# Reading a nanobody interface one step at a time

The target is a DUF6455 domain-containing protein.

Target sequence: MGIVERVGMRLERQSHLMSVMMERLGVDQERAGQEQLGLGLARAVRSCMFCHHSAECEEWLSAHGERQPEAGPEFCGNRRFFGAHS

Starting nanobody, numbered sequentially along the chain: QVQLQESGGGLVQPGGSLRLSCAASGFNIDDYFVYWVRQAPEKGLEWVSTIFLRFGIIYYKDSVKGRFTVSRDNAKNTLYLQMNSLKPEDAAQYYCAREKDEDGGELYRGQGTQVTVSS

Predicted structure:
């Protein structure tokens, strides 16, 4: 598997993790998307694309799979954005 | 010069379909976040979709999810919005947009294309 394919697979994984995190935290995608007409979501996606905590994110999501937590993990660069729209 | 041109709007009955086009010039449409937004008469701009085609990232407003689908034609540098099962609340002027710079919060957008849904 080549480097380009591995980078593409990582970015798809990061996007998936963000979507799952938003669902788990009860983020209102409508409100999140309306922030600056989609620009808020774009910044959140960029944060996840370059995030170095994907393994921690995956473990956190596994540990919180059965209930909606009040707040996202402290390592998450999008914690405030998600909290503002949950 | 960065330009976006929307087309494909029209008049349809409830339940009908339209395909909107967003033709980009001055940049590669794959390499930027692109947005669909819409505005109904006497209302503010409403977010519809956030897209980054190079990495297959597409988010939709909840009320259009499952009915609207984004696609592209790389040969024409053009993004499409396929709108199925149209409802009266979808009637609006539709714009595609690209961020002018990441920190500015301003958008390039076209003149828009009108979607009218009436029985």
């Amino acid at each position: 598997m080549g480097i380009v394919e591995r980078v593409g697979m990582r970015l798809e994984r990061q996007s998936h993790l963000m979507s799952v995190m938003m669902e788990r935290l009860g983020v209102d995608q409508e409100r999140a998307g309306q922030e600056q007409l989609g620009l808020g979501l774009a910044r959140a996606v960029r944060s996840c694309m370059f995030c170095h905590h994907s393994a921690e994110c995956e473990e956190w999501l596994s540990a919180h799979g059965e209930r909606q937590p009040e707040a996202g993990p402290e390592f998450c660069g999008n914690r405030r954005f998600f909290g503002a729209h949950s | 010069q960065v330009q976006l041109q929307e087309s494909g709007g029209g008049l349809v009955q409830p339940g009908g379909s339209l395909r909107l086009s967003c033709a980009a010039s001055g940049f590669n449409i794959d390499d930027y976040f692109v947005y669909w937004v819409r505005q109904a008469p006497e209302k503010g701009l409403e977010w519809v979709s956030t897209i980054f085609l190079r990495f297959g990232i597409i988010y939709y407003k909840d009320s259009v999810k499952g009915r609207f689908t984004v696609s592209r034609d790389n040969a024409k540098n053009t993004l499409y919005l396929q709108m199925n099962s149209l409802k009266p609340e979808d009637a609006a002027q539709y714009y595609c947009a690209r961020e002018k710079d990441e920190d500015g919060g301003e958008l390039y957008r076209g003149q828009g294309t009108q979607v009218t849904v009436s029985s």

None of these binders has been made or tested, and all structures and binding effects are computed predictions.

## Step 1: Glu99Asp

Glu99, in the binder's CDR3, rests against target Leu39 and forms a salt bridge with target Arg46. Shortening it to aspartate is predicted to be neutral, so the starting design remains the current lead. Asp99 keeps the salt bridge but no longer reaches Leu39, which suggests that this packing contributes little.

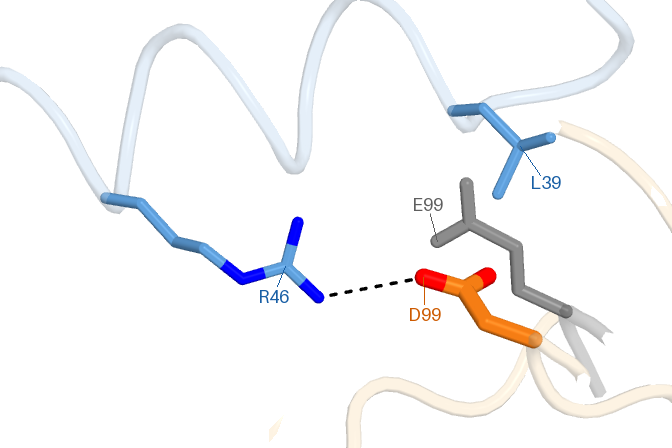
Glu99Asp, with the old side chain in gray, the new one in orange, and target Leu39 and Arg46 in blue. Each close-up shows one of several predicted models, with close polar atoms joined by dashes; a bond that most other predictions lack is treated as absent in the text.

## Step 2: Phe33Gln

Phe33 in CDR1 lies across a target helix, touching Ala42, Val45 and Arg46. Glutamine here is predicted to be strongly deleterious and is not kept. The mutant cannot be placed reliably on the target, so its contacts are unknown. A flexible amide is probably a poor substitute for a ring covering nonpolar surface.

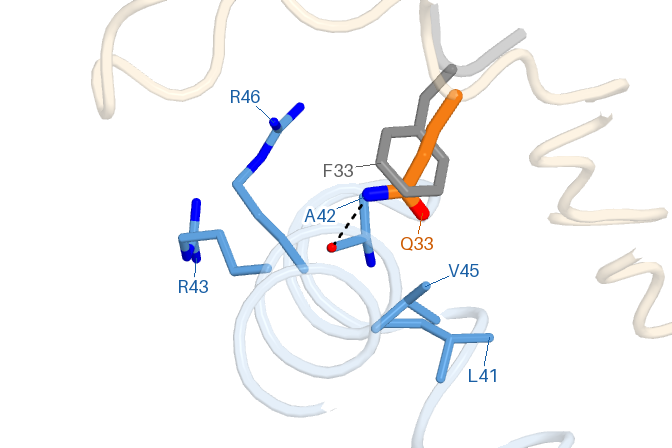
Phe33Gln beside target Ala42, Val45 and Arg46.

## Step 3: Phe33Tyr

This mutation adds a hydroxyl to the same ring over target Ala42, Val45 and Arg46. It too is predicted to be strongly deleterious, and Phe33 stays. Again there is no dependable model of the complex. The site may lack either room or a hydrogen-bond partner for the hydroxyl.

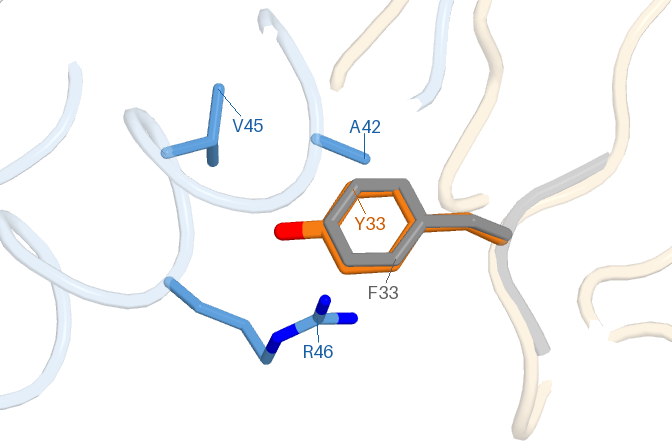
Phe33Tyr with target Ala42, Val45 and Arg46.

## Step 4: Phe55Tyr

In CDR2, Phe55 contacts target Leu11 and Met49. Adding a hydroxyl to this ring is predicted to be beneficial, and the mutant becomes the current lead. Tyr55 retains those neighbors and also reaches target Gly8. Glycine leaves the helix surface open, and the longer side chain plausibly covers it better.

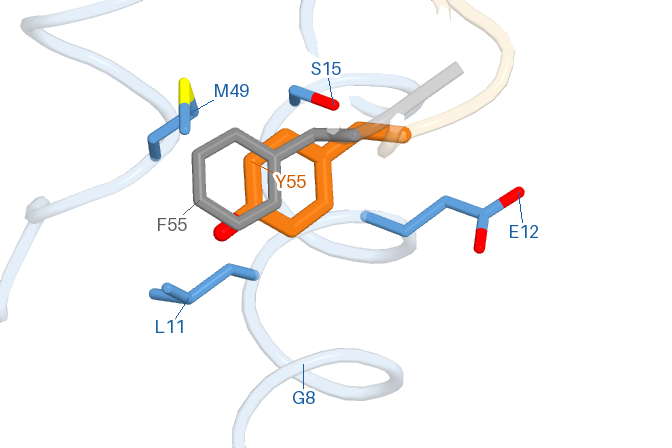
Phe55Tyr among target Gly8, Leu11, Glu12 and Met49.

## Step 5: Ile57Val

Ile57, also in CDR2, sits against target Ser15 and Val45. Trimming it to valine is predicted to be beneficial, so Val57 joins Tyr55 in the current lead. Valine touches only Val45. Removing a methyl group may relieve crowding near Ser15, a reminder that a contact is not always favorable.

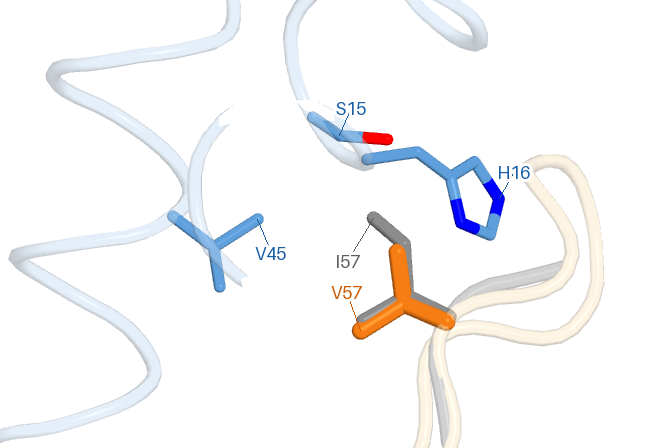
Ile57Val near target Ser15, His16 and Val45.

## Step 6: Phe52Tyr

Phe52 in CDR2 just grazes target Met49. The change to tyrosine is predicted to be neutral and is not carried forward. Tyr52 settles more fully against Met49, but apparently this adds too little to matter in this background.

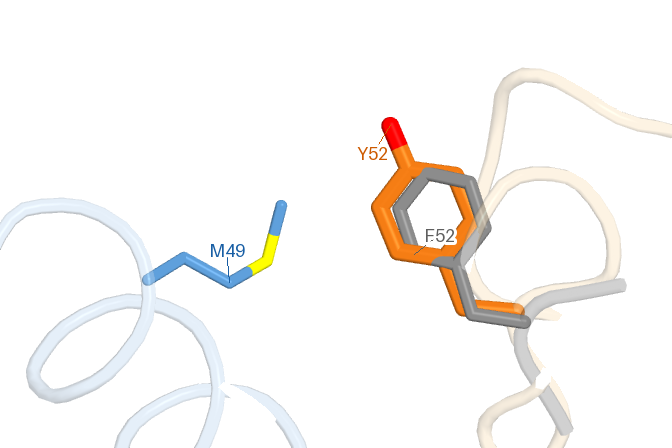
Phe52Tyr next to target Met49.

## Step 7: Val57Trp

Tryptophan replaces the small Val57, which touches target Val45. The mutation is predicted to be deleterious, and valine stays. The indole spreads over target Gln14, Ser15, Val45, Cys48 and Met49. Together with the preference for valine over isoleucine, this suggests a tight space where bulk disturbs the fit.

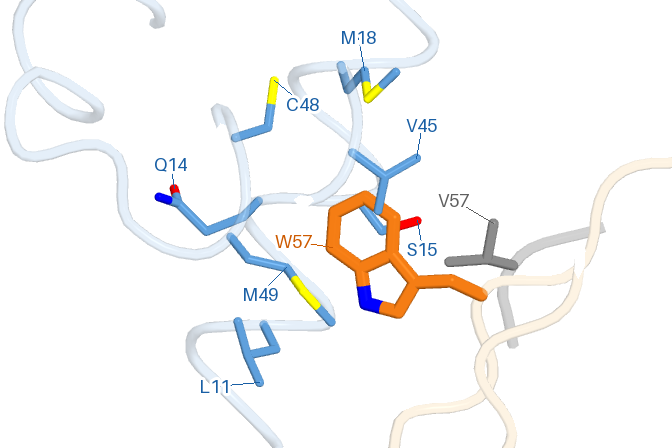
Val57Trp amid target Gln14, Ser15, Val45, Cys48 and Met49.

## Step 8: Phe33Ser

Serine removes the Phe33 ring from target Ala42, Val45 and Arg46. The effect is predicted to be strongly deleterious, leaving the current lead unchanged. Ser33 only brushes Ala42 and Arg46. Binder Phe52 now contacts both, while binder Trp47 and Tyr55 lose target Gln29 and Gly8, respectively. A neighboring ring seemingly cannot stand in for Phe33.

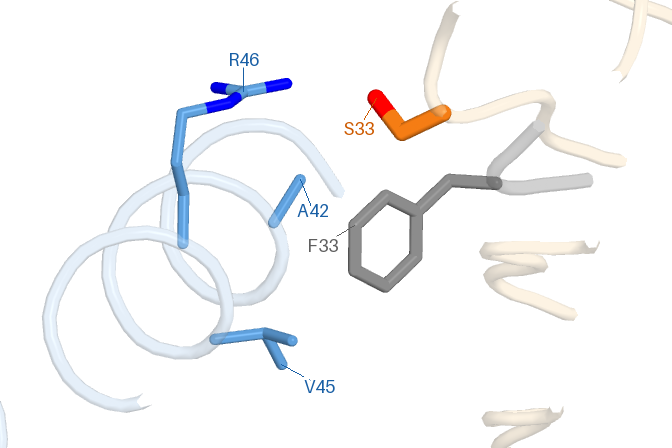
Phe33Ser facing target Ala42, Val45 and Arg46.

## Step 9: Glu102Tyr

Glu102 in CDR3 makes only glancing contact with target Arg46. Tyrosine in its place is predicted to be neutral, so glutamate is retained. The ring lies against Arg46, while binder Trp47 loses touch with target Gln29. These changes may offset each other, or both may be minor.

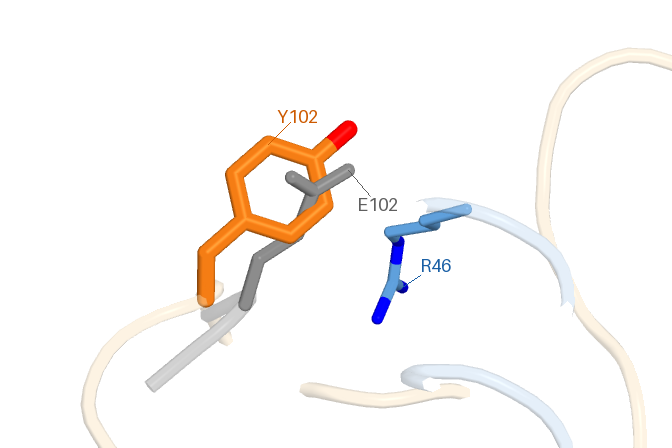
Glu102Tyr alongside target Arg46.

## Step 10: Tyr35Arg

Tyr35 in CDR1 covers target Gly38, Leu39 and Ala42, where a loop runs into a helix. Arginine is predicted to be deleterious here and is dropped. It hydrogen-bonds to the backbone of target Leu37 and still touches Gly38, but gives up Leu39 and Ala42. Binder Trp47 also loses target Gln29 and Gly38. The new bond probably does not repay the lost packing.

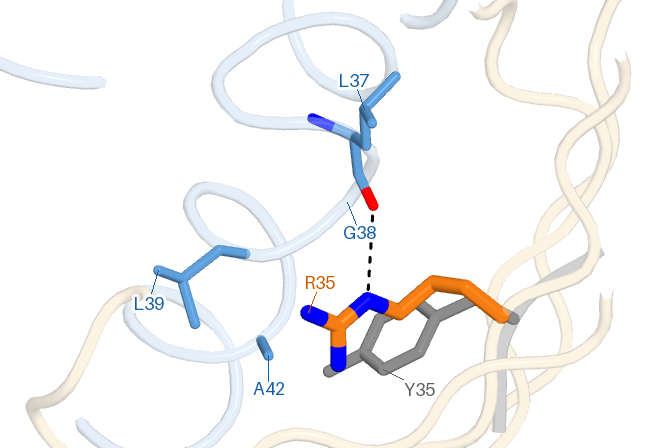
Tyr35Arg with target Leu37, Gly38, Leu39 and Ala42.

## Step 11: Tyr55Asn

In the current lead, Tyr55 spans target Gly8, Leu11, Glu12 and Met49. Swapping it for asparagine is predicted to be deleterious, and tyrosine stays. Asn55 contacts only Leu11, likely because it is too short and polar to cover the patch.

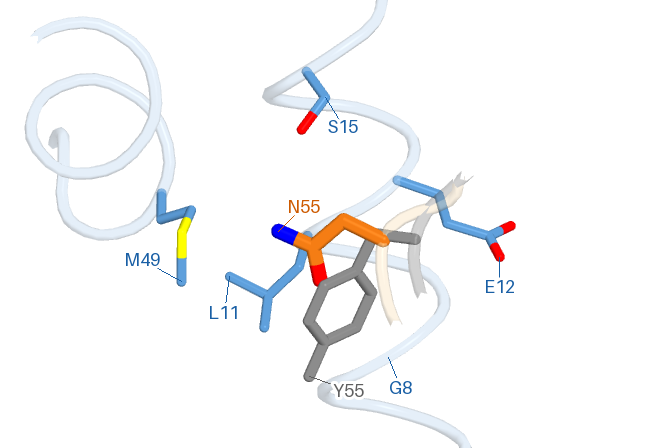
Tyr55Asn near target Gly8, Leu11, Glu12 and Met49.

## Step 12: Phe52Thr

Phe52, with its light touch on target Met49, becomes threonine. This is predicted to be strongly deleterious and is not adopted. Thr52 skims target Val45, and binder Trp47 loses target Gln29. The contacts do not explain so large an effect. Since tyrosine is tolerated, a ring here may support the shape of CDR2.

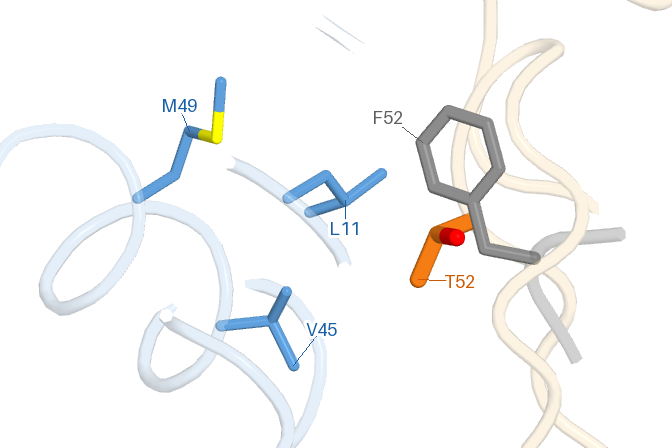
Phe52Thr beside target Leu11, Val45 and Met49.

## Step 13: Phe33Tyr

The mutation from step 3 now enters a binder carrying Tyr55 and Val57, in which Phe33 still covers target Ala42, Val45 and Arg46. Once more it is predicted to be strongly deleterious, and the current lead stands. No trustworthy binding geometry emerges. The same result in both backgrounds points to a problem with the hydroxyl itself.

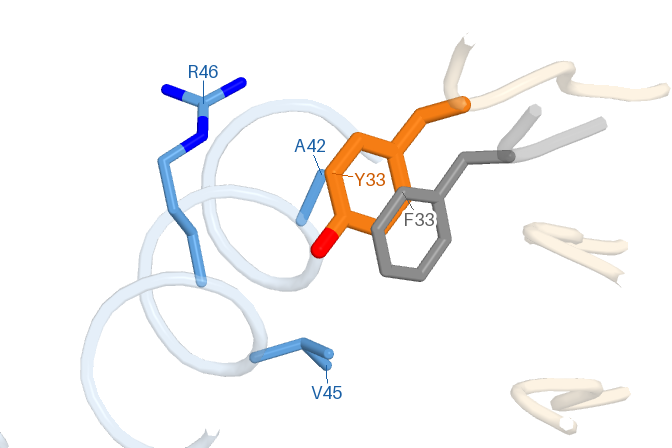
Phe33Tyr shown with target Ala42, Val45 and Arg46.

## Step 14: Tyr55His

Histidine puts a smaller ring where Tyr55 meets target Gly8, Leu11, Glu12 and Met49. The exchange is predicted to be deleterious, so Tyr55 remains. His55 holds Leu11 and Met49 but misses Gly8 and Glu12. Phenylalanine and asparagine also cover less of this helix, so tyrosine's reach seems to be its advantage.

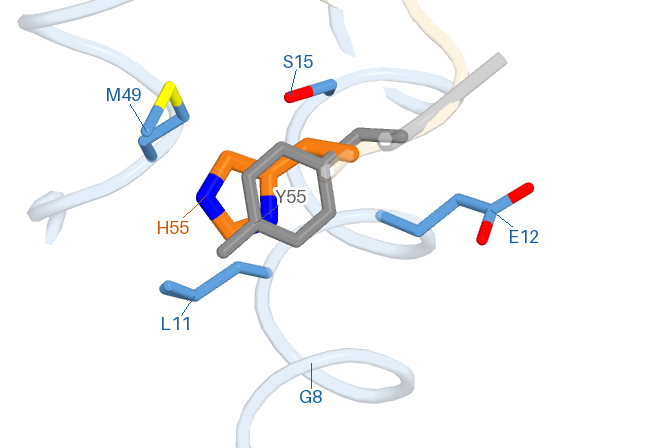
Tyr55His among target Gly8, Leu11, Glu12 and Met49.

## Step 15: Tyr35Ser

Tyr35, lying on target Gly38, Leu39 and Ala42, is cut back to serine. The mutation is predicted to be deleterious and is set aside. Ser35 trades that packing for a hydrogen bond to the backbone of target Leu37.

Other contacts shift too. Binder Val37 and Leu107 pick up target Leu37, binder Trp47 leaves target Leu37 and Gly38 and gains Glu30, and binder Tyr55 loses target Met49. As with arginine, a polar bond appears to be a poor replacement for nonpolar coverage.

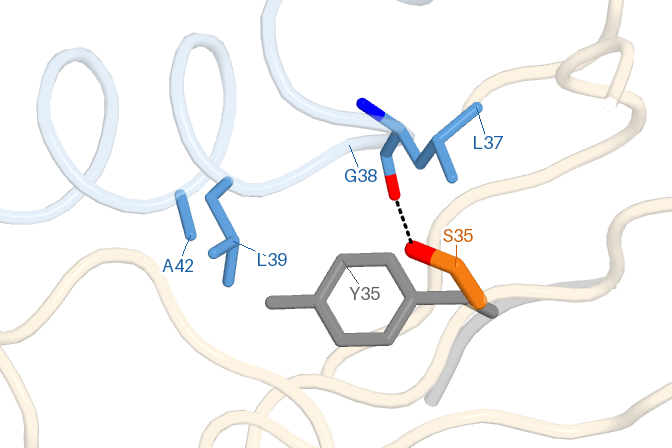
Tyr35Ser next to target Leu37, Gly38, Leu39 and Ala42.

## Step 16: Tyr59Ile

Tyr59 in CDR2 bridges target Ser19, Gln29 and Leu41. Isoleucine is predicted to be strongly deleterious, and the current lead keeps tyrosine. Ile59 reaches only Leu41. Binder Tyr55 loses target Gly8, and binder Asp62 moves away from the like-charged target Asp28. Any relief of repulsion is presumably outweighed by losing a long ring that links separate parts of the target.

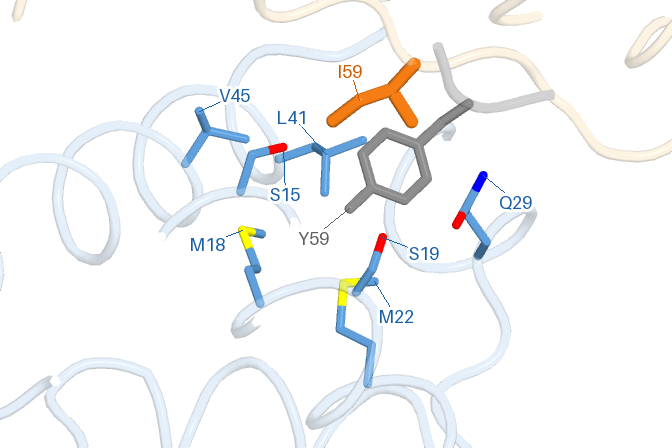
Tyr59Ile amid target Met18, Ser19, Gln29 and Leu41.

## Step 17: Val34Leu, Tyr35Leu and Phe52Tyr

Val34 in CDR1 has no consistent target contact, Tyr35 covers target Gly38, Leu39 and Ala42, and Phe52 grazes target Met49. Leucines at 34 and 35, combined with tyrosine at 52, are predicted to be beneficial. All three enter the current lead.

Leu34 still has no regular partner on the target, Leu35 keeps Gly38 and Leu39, and Tyr52 rests on Met49. Binder Thr50 takes up target Ala42, while binder Trp47 loses target Gln29. Leucine may preserve nonpolar packing that arginine and serine give up at position 35. Still, no single mutation can take the credit, and Phe52Tyr alone is predicted to be neutral.

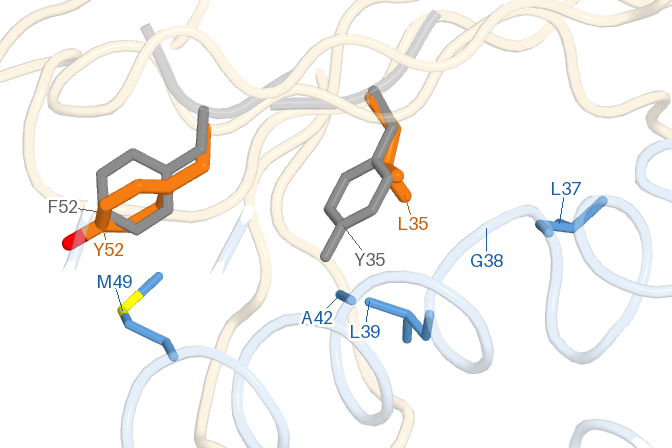
Tyr35Leu and Phe52Tyr with target Gly38, Leu39, Ala42 and Met49.

## Step 18: Arg54Phe, Tyr55Phe and Glu102Tyr

Arg54 in CDR2 makes no lasting target contact. Tyr55 now touches target Leu11, Glu12 and Met49 and has a backbone hydrogen bond with target His16, while Glu102 forms a salt bridge with target Arg46. Placing phenylalanines at 54 and 55 and tyrosine at 102 is predicted to be strongly deleterious, so none is kept.

Phe54 finds no steady partner, Phe55 retains only Leu11, and Tyr102 lies against Arg46 with a hydrogen bond in place of the salt bridge. Binder Tyr52 loses Met49, and binder Tyr59 loses both its contact with target Met18 and its bond to the backbone of target Ser19. Step 4 makes Tyr55Phe a likely contributor, but the shares cannot be separated.

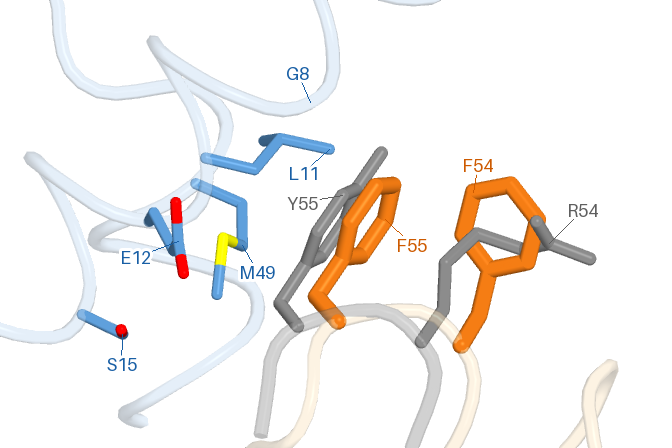
Tyr55Phe and Arg54Phe with target Gly8, Leu11, Glu12 and Met49.

## Step 19: Leu35Tyr, Tyr52Asn and Val57Ile

Leu35 contacts target Gly38 and Leu39, Tyr52 target Met49, and Val57 target Val45. Changing them to tyrosine, asparagine and isoleucine, respectively, is predicted to be deleterious, and the current lead holds.

Tyr35 adds target Ala42, Asn52 has no persistent contact, and Ile57 shifts to target Ser15 and Met49. Binder Thr50 loses target Leu41 and Ala42, while binder Tyr55 exchanges target Glu12 for Val45. A cost from the missing ring at 52 or the extra bulk at 57 would fit earlier steps, though neither is isolated here.

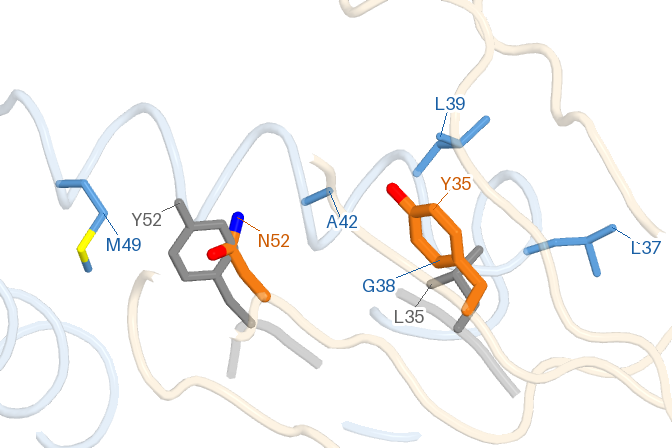
Leu35Tyr and Tyr52Asn near target Gly38, Leu39, Ala42 and Met49.

## The best design and what the target favors

The design from step 17 ranks highest and is predicted to be far better than the start. It carries Val34Leu, Tyr35Leu, Phe52Tyr, Phe55Tyr and Ile57Val.

Final sequence: QVQLQESGGGLVQPGGSLRLSCAASGFNIDDYFLLWVRQAPEKGLEWVSTIYLRYGVIYYKDSVKGRFTVSRDNAKNTLYLQMNSLKPEDAAQYYCAREKDEDGGELYRGQGTQVTVSS

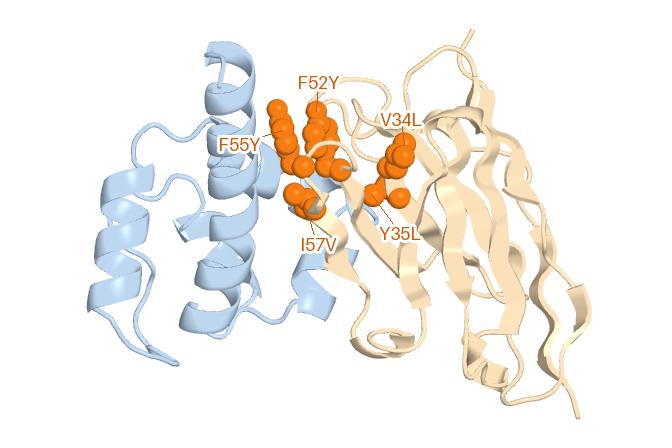
The final complex, with the target in pale blue, the binder in pale orange and the side chains that differ from the start as orange spheres.

The predictions favor a set of aromatic side chains in CDR1 and CDR2. These are phenylalanine at 33 over target Ala42, Val45 and Arg46, tyrosine at 59 between target Ser19, Gln29 and Leu41, and tyrosine at 55 over target Leu11 and Met49. Position 52 calls for a ring even when its direct contact is light. Beside them, the models prefer a compact valine at 57 and a sizable, largely nonpolar residue at 35 against target Gly38 and Leu39.

Acidic CDR3 residues 99, 102 and 103 pair with target Arg46 in the final model, although 99 and 102 each tolerate the single mutation tried. In the binder's framework, Leu45 and Trp47 engage target Gln34 and Leu37, and Lys61 pairs with target Glu30, but no step tests their importance.

The predictions argue against polar groups at 33, even a lone hydroxyl, and against extra bulk at 57, arginine or serine at 35, loss of the ring at 52, and shorter side chains at 55 or 59.